Reading a nanobody interface against an XRE-family regulator

The starting design is a 117-residue nanobody modelled against a transcriptional regulator with an XRE-family helix-turn-helix domain from Spelaeicoccus albus. Its structures and outcomes, like all that follow, come from computation rather than experiment.

Target: MRHPKIRERVAANIRARRIEAGLSQEQLAKLAGVERKTINRTEAIRTSPRIDVLGAIAEALNSSVEDLIRAD

Starting design: QVQLVESGGGLVQPGGSLRLSCAASRSLDSFLLMGWYRQAPGKERESVASHFSNGSTDYADSVKGRFTISRDNAKNTVYLQMNSLKPEDTAVYYCTTYERGRRGASWGQGTQVTVSS

The two are predicted to dock like this:
Amino acid sequence: MRHPKIRERVAANIRARRIEAGLSQEQLAKLAGVERKTINRTEAIRTSPRIDVLGAIAEALNSSVEDLIRAD
Amino acid sequence: QVQLVESGGGLVQPGGSLRLSCAASRSLDSFLLMGWYRQAPGKERESVASHFSNGSTDYADSVKGRFTISRDNAKNTVYLQMNSLKPEDTAVYYCTTYERGRRGASWGQGTQVTVSS
């Protein structure tokens, strides 16, 4: 796995914001216009989403790509 | 902060019907998702029905064909029509919304639905 720390960070940020928003993975996928398996695999650190997919997820979470990539 | 007030719960016999209402303190146009969840004692909260801003709807398999989510934009109200009620539908039902530009969901206080003879 290339760049495991950034993939872990993105997964954690997406999951935390999704739970805060009260969304299932299926609901987030529908809002983002992606398949549920895309959300599931990204949160499980089994895939690295393309930048346009990450942008759609960020928008659905009322967030930004910057916020999803950023370390806290 | 949007306020959500559920009403319409109560005691009903199996096979009966109820309509739940969720009145929002502002226009429904700002909501990306509006939905109903339920929680029975000792169980996890589960999604029952969802109405997305694009007009699509989703339902839990256990309620498909029996429950219908709808909205009245003029009244800022979301409805859950529950038909052919069964004892396993007994739960507290919560209205929830996810609003454009906000990070967290809003939840109502809940309304009790009890289905028994």

Numbering runs sequentially along each chain, with no antibody scheme. The binder's CDR3 loop lays Tyr98 against the target's Ala21, Leu23, Leu31 and Leu61, while its backbone hydrogen-bonds to the target's Glu20 and Asn62. CDR2 meets the target helix carrying Gln27, Lys30 and Leu31, and framework Tyr37 hydrogen-bonds to the backbone of the target's Gly22. Each design mutates the incumbent, the best binder so far, and is compared with it.

We begin with Tyr98→Trp + Arg103→Trp. Besides its nonpolar contacts, Tyr98 hydrogen-bonds to the target's Asn62 and the backbone of Ala60 and Leu61; Arg103 forms a salt bridge with the target's Glu20. The computed result is much weaker binding. The variant cannot be placed reliably, so its contacts are unknown. Tryptophan may be too bulky at 98, but the removed charge could also matter.

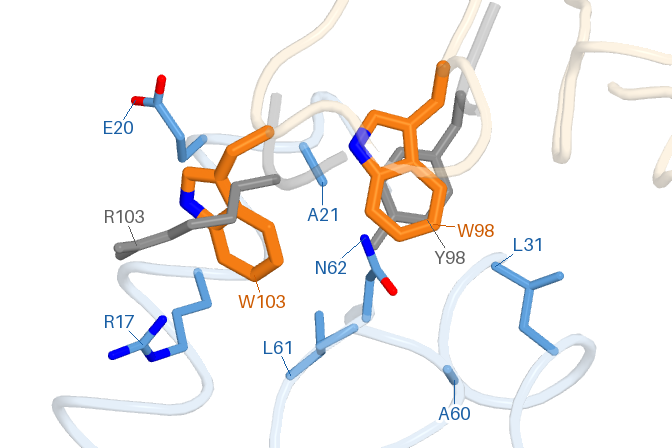
Tyr98→Trp + Arg103→Trp near the target's Glu20, Leu61 and Asn62, with old side chains gray, new ones orange and target residues blue. Throughout, dashed lines are the polar contacts of just the one model drawn; only those that persist from model to model count as bonds in the text.

Tyr98→Val + Gly101→Gln changes the same tyrosine and a glycine whose backbone bonds to the target's Asn62. The pair is predicted to be strongly unfavorable. Again no trustworthy pose emerges. Valine may be too short to span the patch, or glutamine may resist a turn that glycine allows.

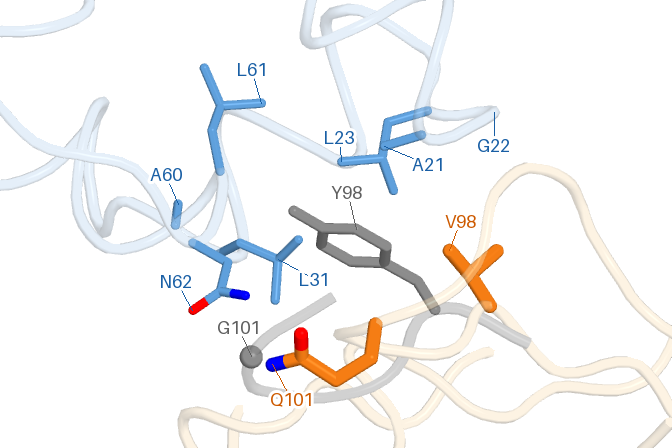
Tyr98→Val + Gly101→Gln beside the target's Leu23, Leu61 and Asn62.

In Phe52→Arg + Arg102→Trp + Ala105→Val, the original phenylalanine rests on the target's Gln27, Lys30 and Leu31. Arg102 and Ala105 make backbone bonds to its Asn62 and Glu20 respectively, and Ala105 touches Ala21. These mutations sharply reduce predicted affinity. The binding mode is uncertain, though placing arginine beside a positive lysine is one plausible cost.

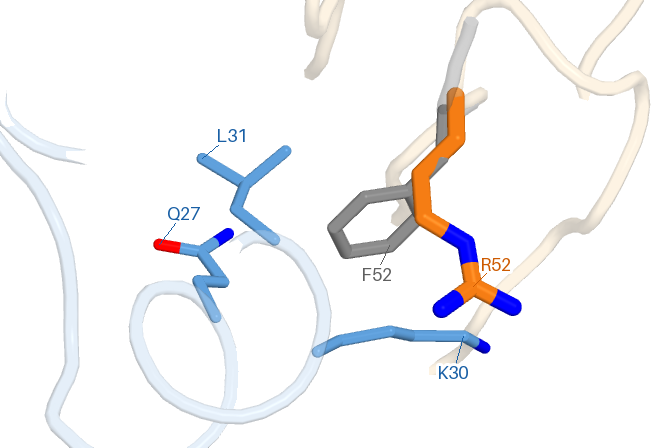
Phe52→Arg, laid onto the earlier design's pose, with the target's Gln27, Lys30 and Leu31.

Tyr98→Phe + Gly104→Ala removes the tyrosine's hydroxyl and adds a methyl where glycine grazes the target's Glu20 and Ala21. Binding is computed to be tighter, and this becomes the incumbent. Phe98 keeps the nonpolar contacts without the hydrogen bonds, Ala104 settles against Glu20, and the binder's Ser47 bonds to the target's Gln27. The ring seems to matter more than its hydroxyl, although the mutations share the credit.

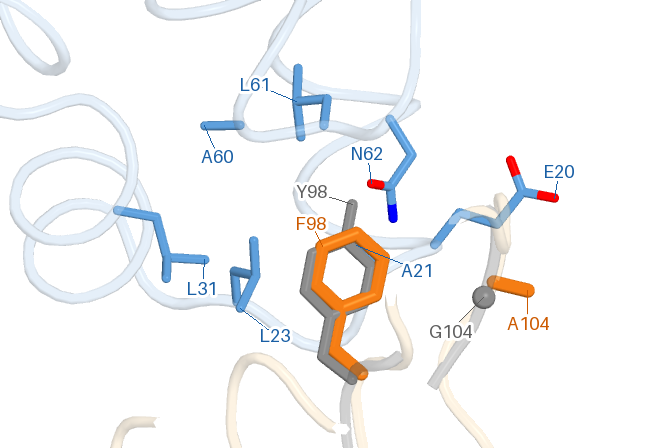
Tyr98→Phe + Gly104→Ala with the target's Glu20, Ala21, Leu23 and Leu61.

Next comes Leu32→Met + Phe52→Tyr + Ser56→Asp. Leu32 only brushes the target's Leu31, Ala60 and Asn62, Phe52 lies across Gln27, Lys30 and Leu31, and Ser56 hydrogen-bonds to Lys30. The prediction is favorable, and all three are carried forward. Met32 reaches Leu31 and Ala60, Tyr52 keeps the ring's contacts, and Asp56 forms a salt bridge with Lys30. Flexible nonpolar packing and charge pairing could both contribute.

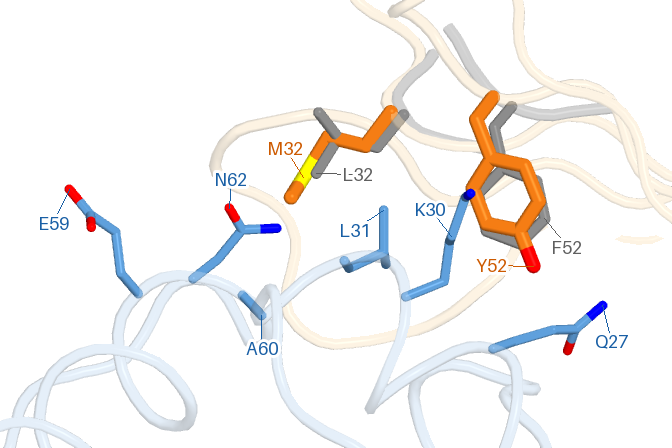
Phe52→Tyr and Leu32→Met near the target's Gln27, Lys30, Leu31 and Ala60.

Leu33→Phe + Arg100→Asn replaces a leucine touching the target's Gln27 and an arginine at the fringe of its Asn62. The change lowers predicted affinity. Phe33 adds contact with the target's Leu23 and Asn100 stays peripheral, but the binder's Phe98 loses the target's Leu31. The new ring may crowd Phe98, though position 100 cannot be excluded.

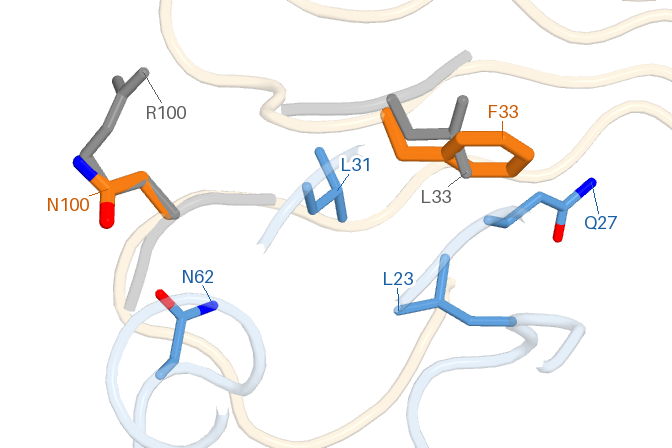
Leu33→Phe + Arg100→Asn with the target's Leu23, Gln27, Leu31 and Asn62.

Tyr52→Phe + Arg100→Leu takes the hydroxyl off the ring covering the target's Gln27, Lys30 and Leu31, and again replaces the outlying arginine. The calculation gives weaker binding. Both positions keep their contacts, yet the binder's Asp56 loses its salt bridge. Tyrosine may help organize the site around Lys30, or Arg100 may matter in a way its contacts do not show.

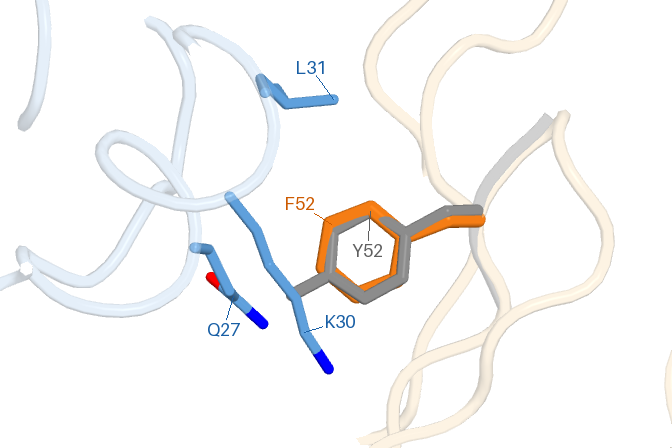
Tyr52→Phe against the target's Gln27, Lys30 and Leu31.

Met32→Phe + Tyr52→Ile alters two residues touching the target's Leu31, with the methionine also reaching Ala60. It is modelled as highly unfavorable. Phe32 trades Ala60 for Asn62, and Ile52 touches the same residues as tyrosine. Elsewhere the binder's Leu33 gains the target's Leu23, but Tyr37 loses a bond to Gln27, Asp56 its salt bridge and Phe98 its contact with Leu31. The altered shapes probably disturb the seating of the whole face.

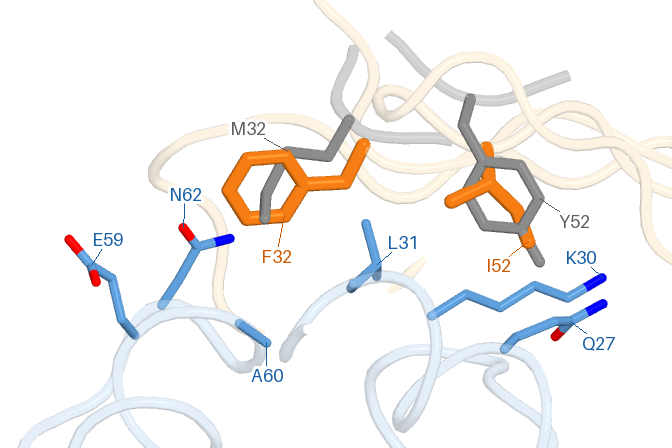
Met32→Phe + Tyr52→Ile around the target's Lys30, Leu31, Ala60 and Asn62.

Gly101→Asn + Arg103→His + Ala105→Leu changes CDR3 residues that supply a backbone bond to the target's Asn62, a salt bridge to Glu20 and a backbone bond to Glu20, respectively. Predicted affinity falls. Asn101 and His103 make only glancing contact, while Leu105 bonds to the target's Ala21 instead and leans on Gly22 and Leu23. Ala104 gains Ala21, but Phe98 loses Leu61, suggesting that the loop has shifted.

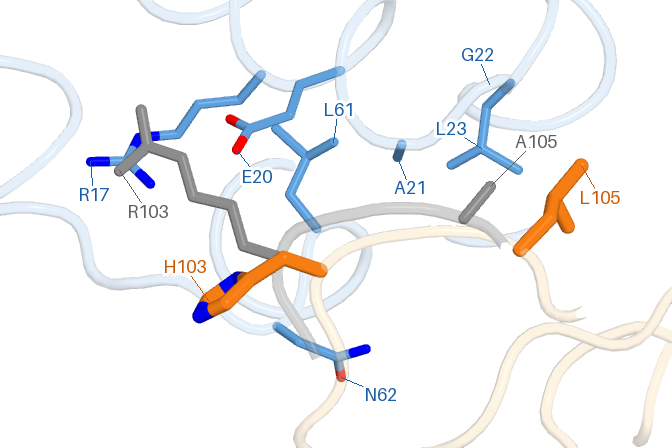
Arg103→His and Ala105→Leu near the target's Glu20, Ala21, Gly22 and Leu23.

Asp56→Ser + Phe98→Ile replaces the partner of the target's Lys30 and the ring on its nonpolar patch. Computed binding is far weaker. With no dependable pose, we can only infer that isoleucine covers the patch poorly, that the missing charge hurts, or both.

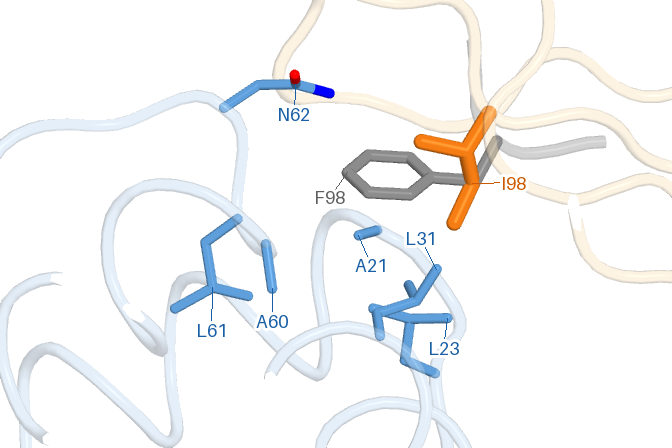
Phe98→Ile with the target's Ala21, Leu23, Leu31 and Leu61.

Leu33→Val + Ala105→Gly shortens side chains touching the target's Gln27 and Ala21, respectively. The modelled effect is favorable, making this the incumbent. Val33 just skims the target's Leu23, Gln27 and Leu31, Gly105 keeps the backbone bond to Glu20, and Phe98 loses Leu31. The contacts do not explain the gain; smaller residues may let the surfaces settle with less strain. Since this design also lacks the Phe98 contact with Leu31, that loss alone is a poor explanation for earlier declines.

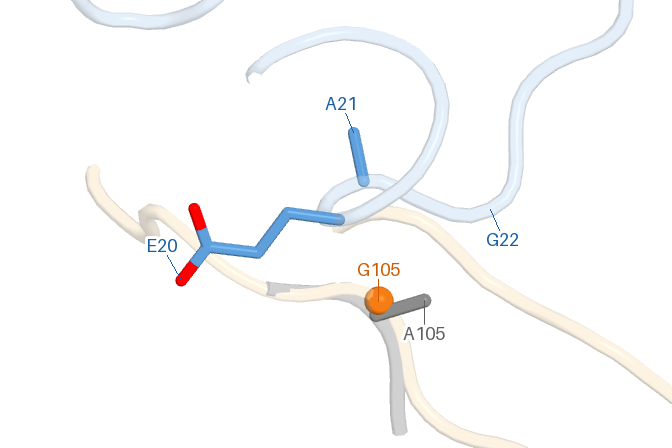
Ala105→Gly beside the target's Glu20, Ala21 and Gly22.

Tyr52→Leu + Arg103→Tyr replaces the ring over the target's Gln27, Lys30 and Leu31, and an arginine now lying against its Glu20 and like-charged Arg17. The mutations greatly reduce predicted affinity. Tyr103 keeps both neighbors and adds a backbone bond to Arg17, and the binder's Val33 and Ser47 gain contacts. However, Leu52 and Tyr37 lose Gln27, and Asp56 lets go of Lys30. Leucine perhaps supports this network less well than a flat ring.

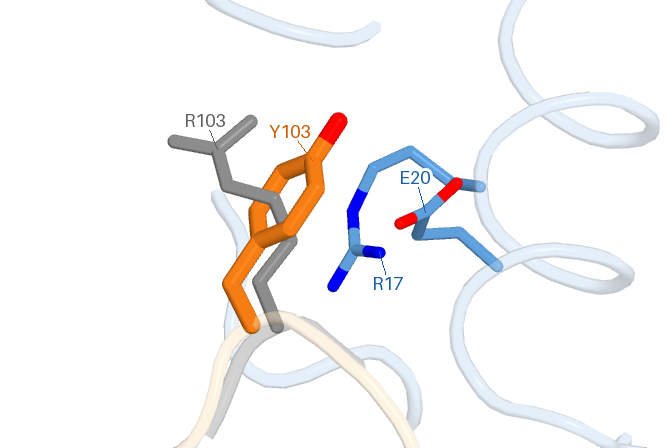
Arg103→Tyr with the target's Arg17 and Glu20.

Arg100→Thr + Arg103→Tyr pairs that same mutation at 103 with one at the edge of the target's Asn62. Weaker binding is computed. Tyr103 repeats its contacts, Thr100 stays marginal and Val33 gains the target's Gln27, so the contacts offer no clear cause. The milder decline suggests that Leu52 accounted for part of the previous one.

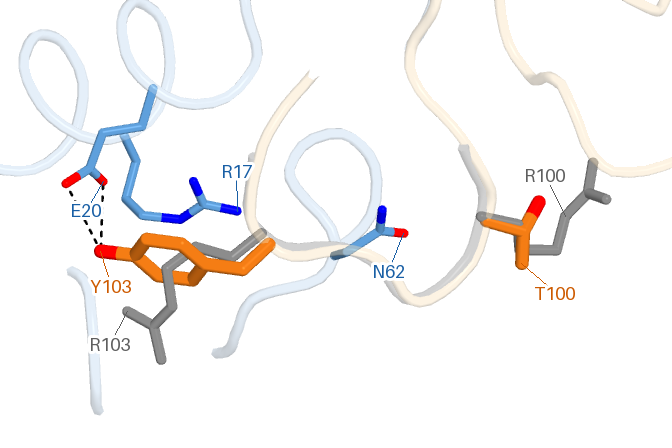
Arg100→Thr + Arg103→Tyr near the target's Arg17, Glu20 and Asn62.

Asp56→Glu + Ala104→Asn lengthens the acid paired with the target's Lys30 and replaces an alanine now only grazing Glu20 and Ala21. The prediction shows essentially no effect, and the incumbent stays. Glu56 keeps the salt bridge, the binder's Asp58 also pairs with Lys30, and Asn104 remains peripheral, while Arg103 loses its packing against Glu20. Charge seems more important than length at 56.

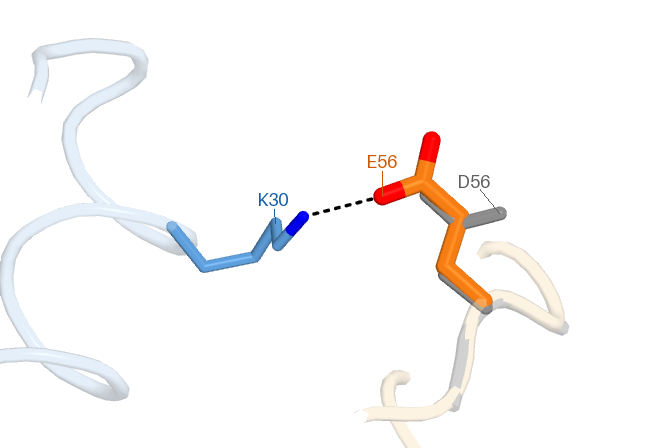
Asp56→Glu beside the target's Lys30.

Asp56→Ser + Phe98→Tyr restores two starting residues, replacing the acid at the target's Lys30 and the ring touching Ala21, Leu23, Leu61 and Asn62. The reversion decreases predicted affinity. Ser56 hardly reaches Lys30, though Asp58 pairs with it, and Tyr98 regains Leu31 and hydrogen bonds to Asn62 and the Leu61 backbone. Those bonds may not repay the cost of taking a hydroxyl out of water, or the lost acid may dominate. The earlier design with Ser56 and Ile98 fared much worse, which supports a ring at 98.

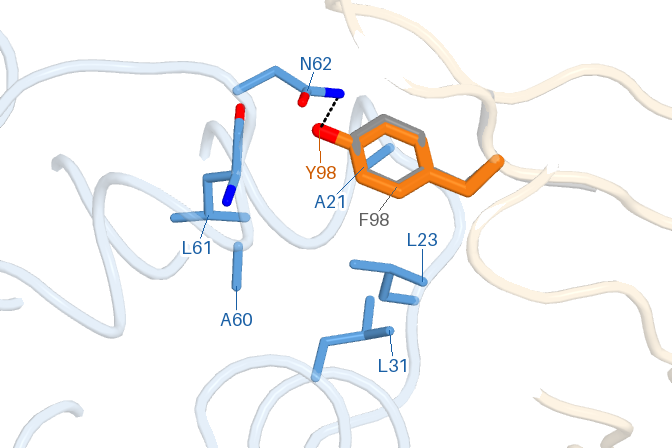
Phe98→Tyr with the target's Leu31, Leu61 and Asn62.

Tyr52→Asp + Asp58→Arg + Gly105→Arg changes the ring over the target's Gln27, Lys30 and Leu31, an acid near its Glu26, and the glycine bonded to Glu20. Much weaker binding is predicted. No reliable pose is found. Any relief of repulsion with Glu26 is presumably outweighed by losing the ring or crowding position 105.

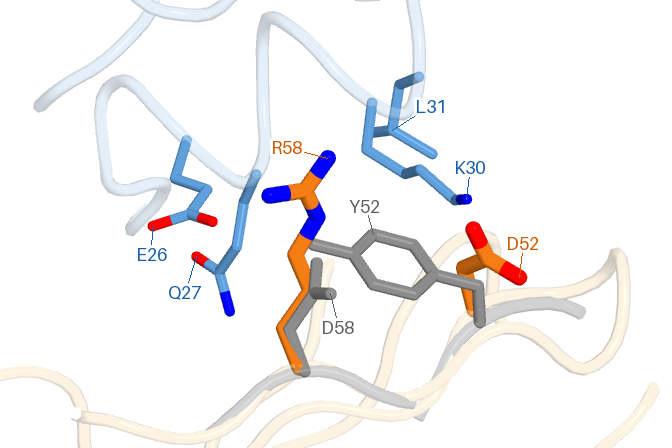
Asp58→Arg and Tyr52→Asp, laid onto the earlier design's pose, with the target's Glu26, Gln27, Lys30 and Leu31.

The best design overall carries Leu32→Met + Leu33→Val + Phe52→Tyr + Ser56→Asp + Tyr98→Phe + Gly104→Ala + Ala105→Gly. Its interface is confidently modelled, and it is predicted to bind far better than the start.

Final design: QVQLVESGGGLVQPGGSLRLSCAASRSLDSFMVMGWYRQAPGKERESVASHYSNGDTDYADSVKGRFTISRDNAKNTVYLQMNSLKPEDTAVYYCTTFERGRRAGSWGQGTQVTVSS

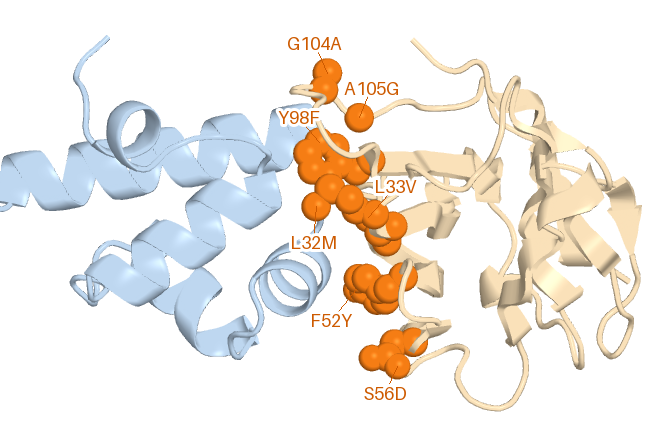
The whole final complex, with the target pale blue, the binder pale orange and side chains that differ from the start as orange spheres.

The predictions favor a binder built around two rings: phenylalanine at 98 on the target's Ala21, Leu23 and Leu61, and tyrosine at 52 across its Gln27, Lys30 and Leu31. They also favor an acid at 56 for Lys30, flexible methionine at 32 for Leu31 and Ala60, and small residues at 33 and 105. The best design retains hydrogen bonds from Tyr37 and Ser50 to the target's Gln27, and from the CDR3 backbone to its Glu20 and Asn62.

The predictions discourage nonaromatic residues at 52 or 98, tryptophan at 98, added bulk at 32, 33 or 105, and replacing Arg100, Gly101 or Arg103. Because every mutation came with others, these preferences are inferences from combinations, and none has been tested experimentally.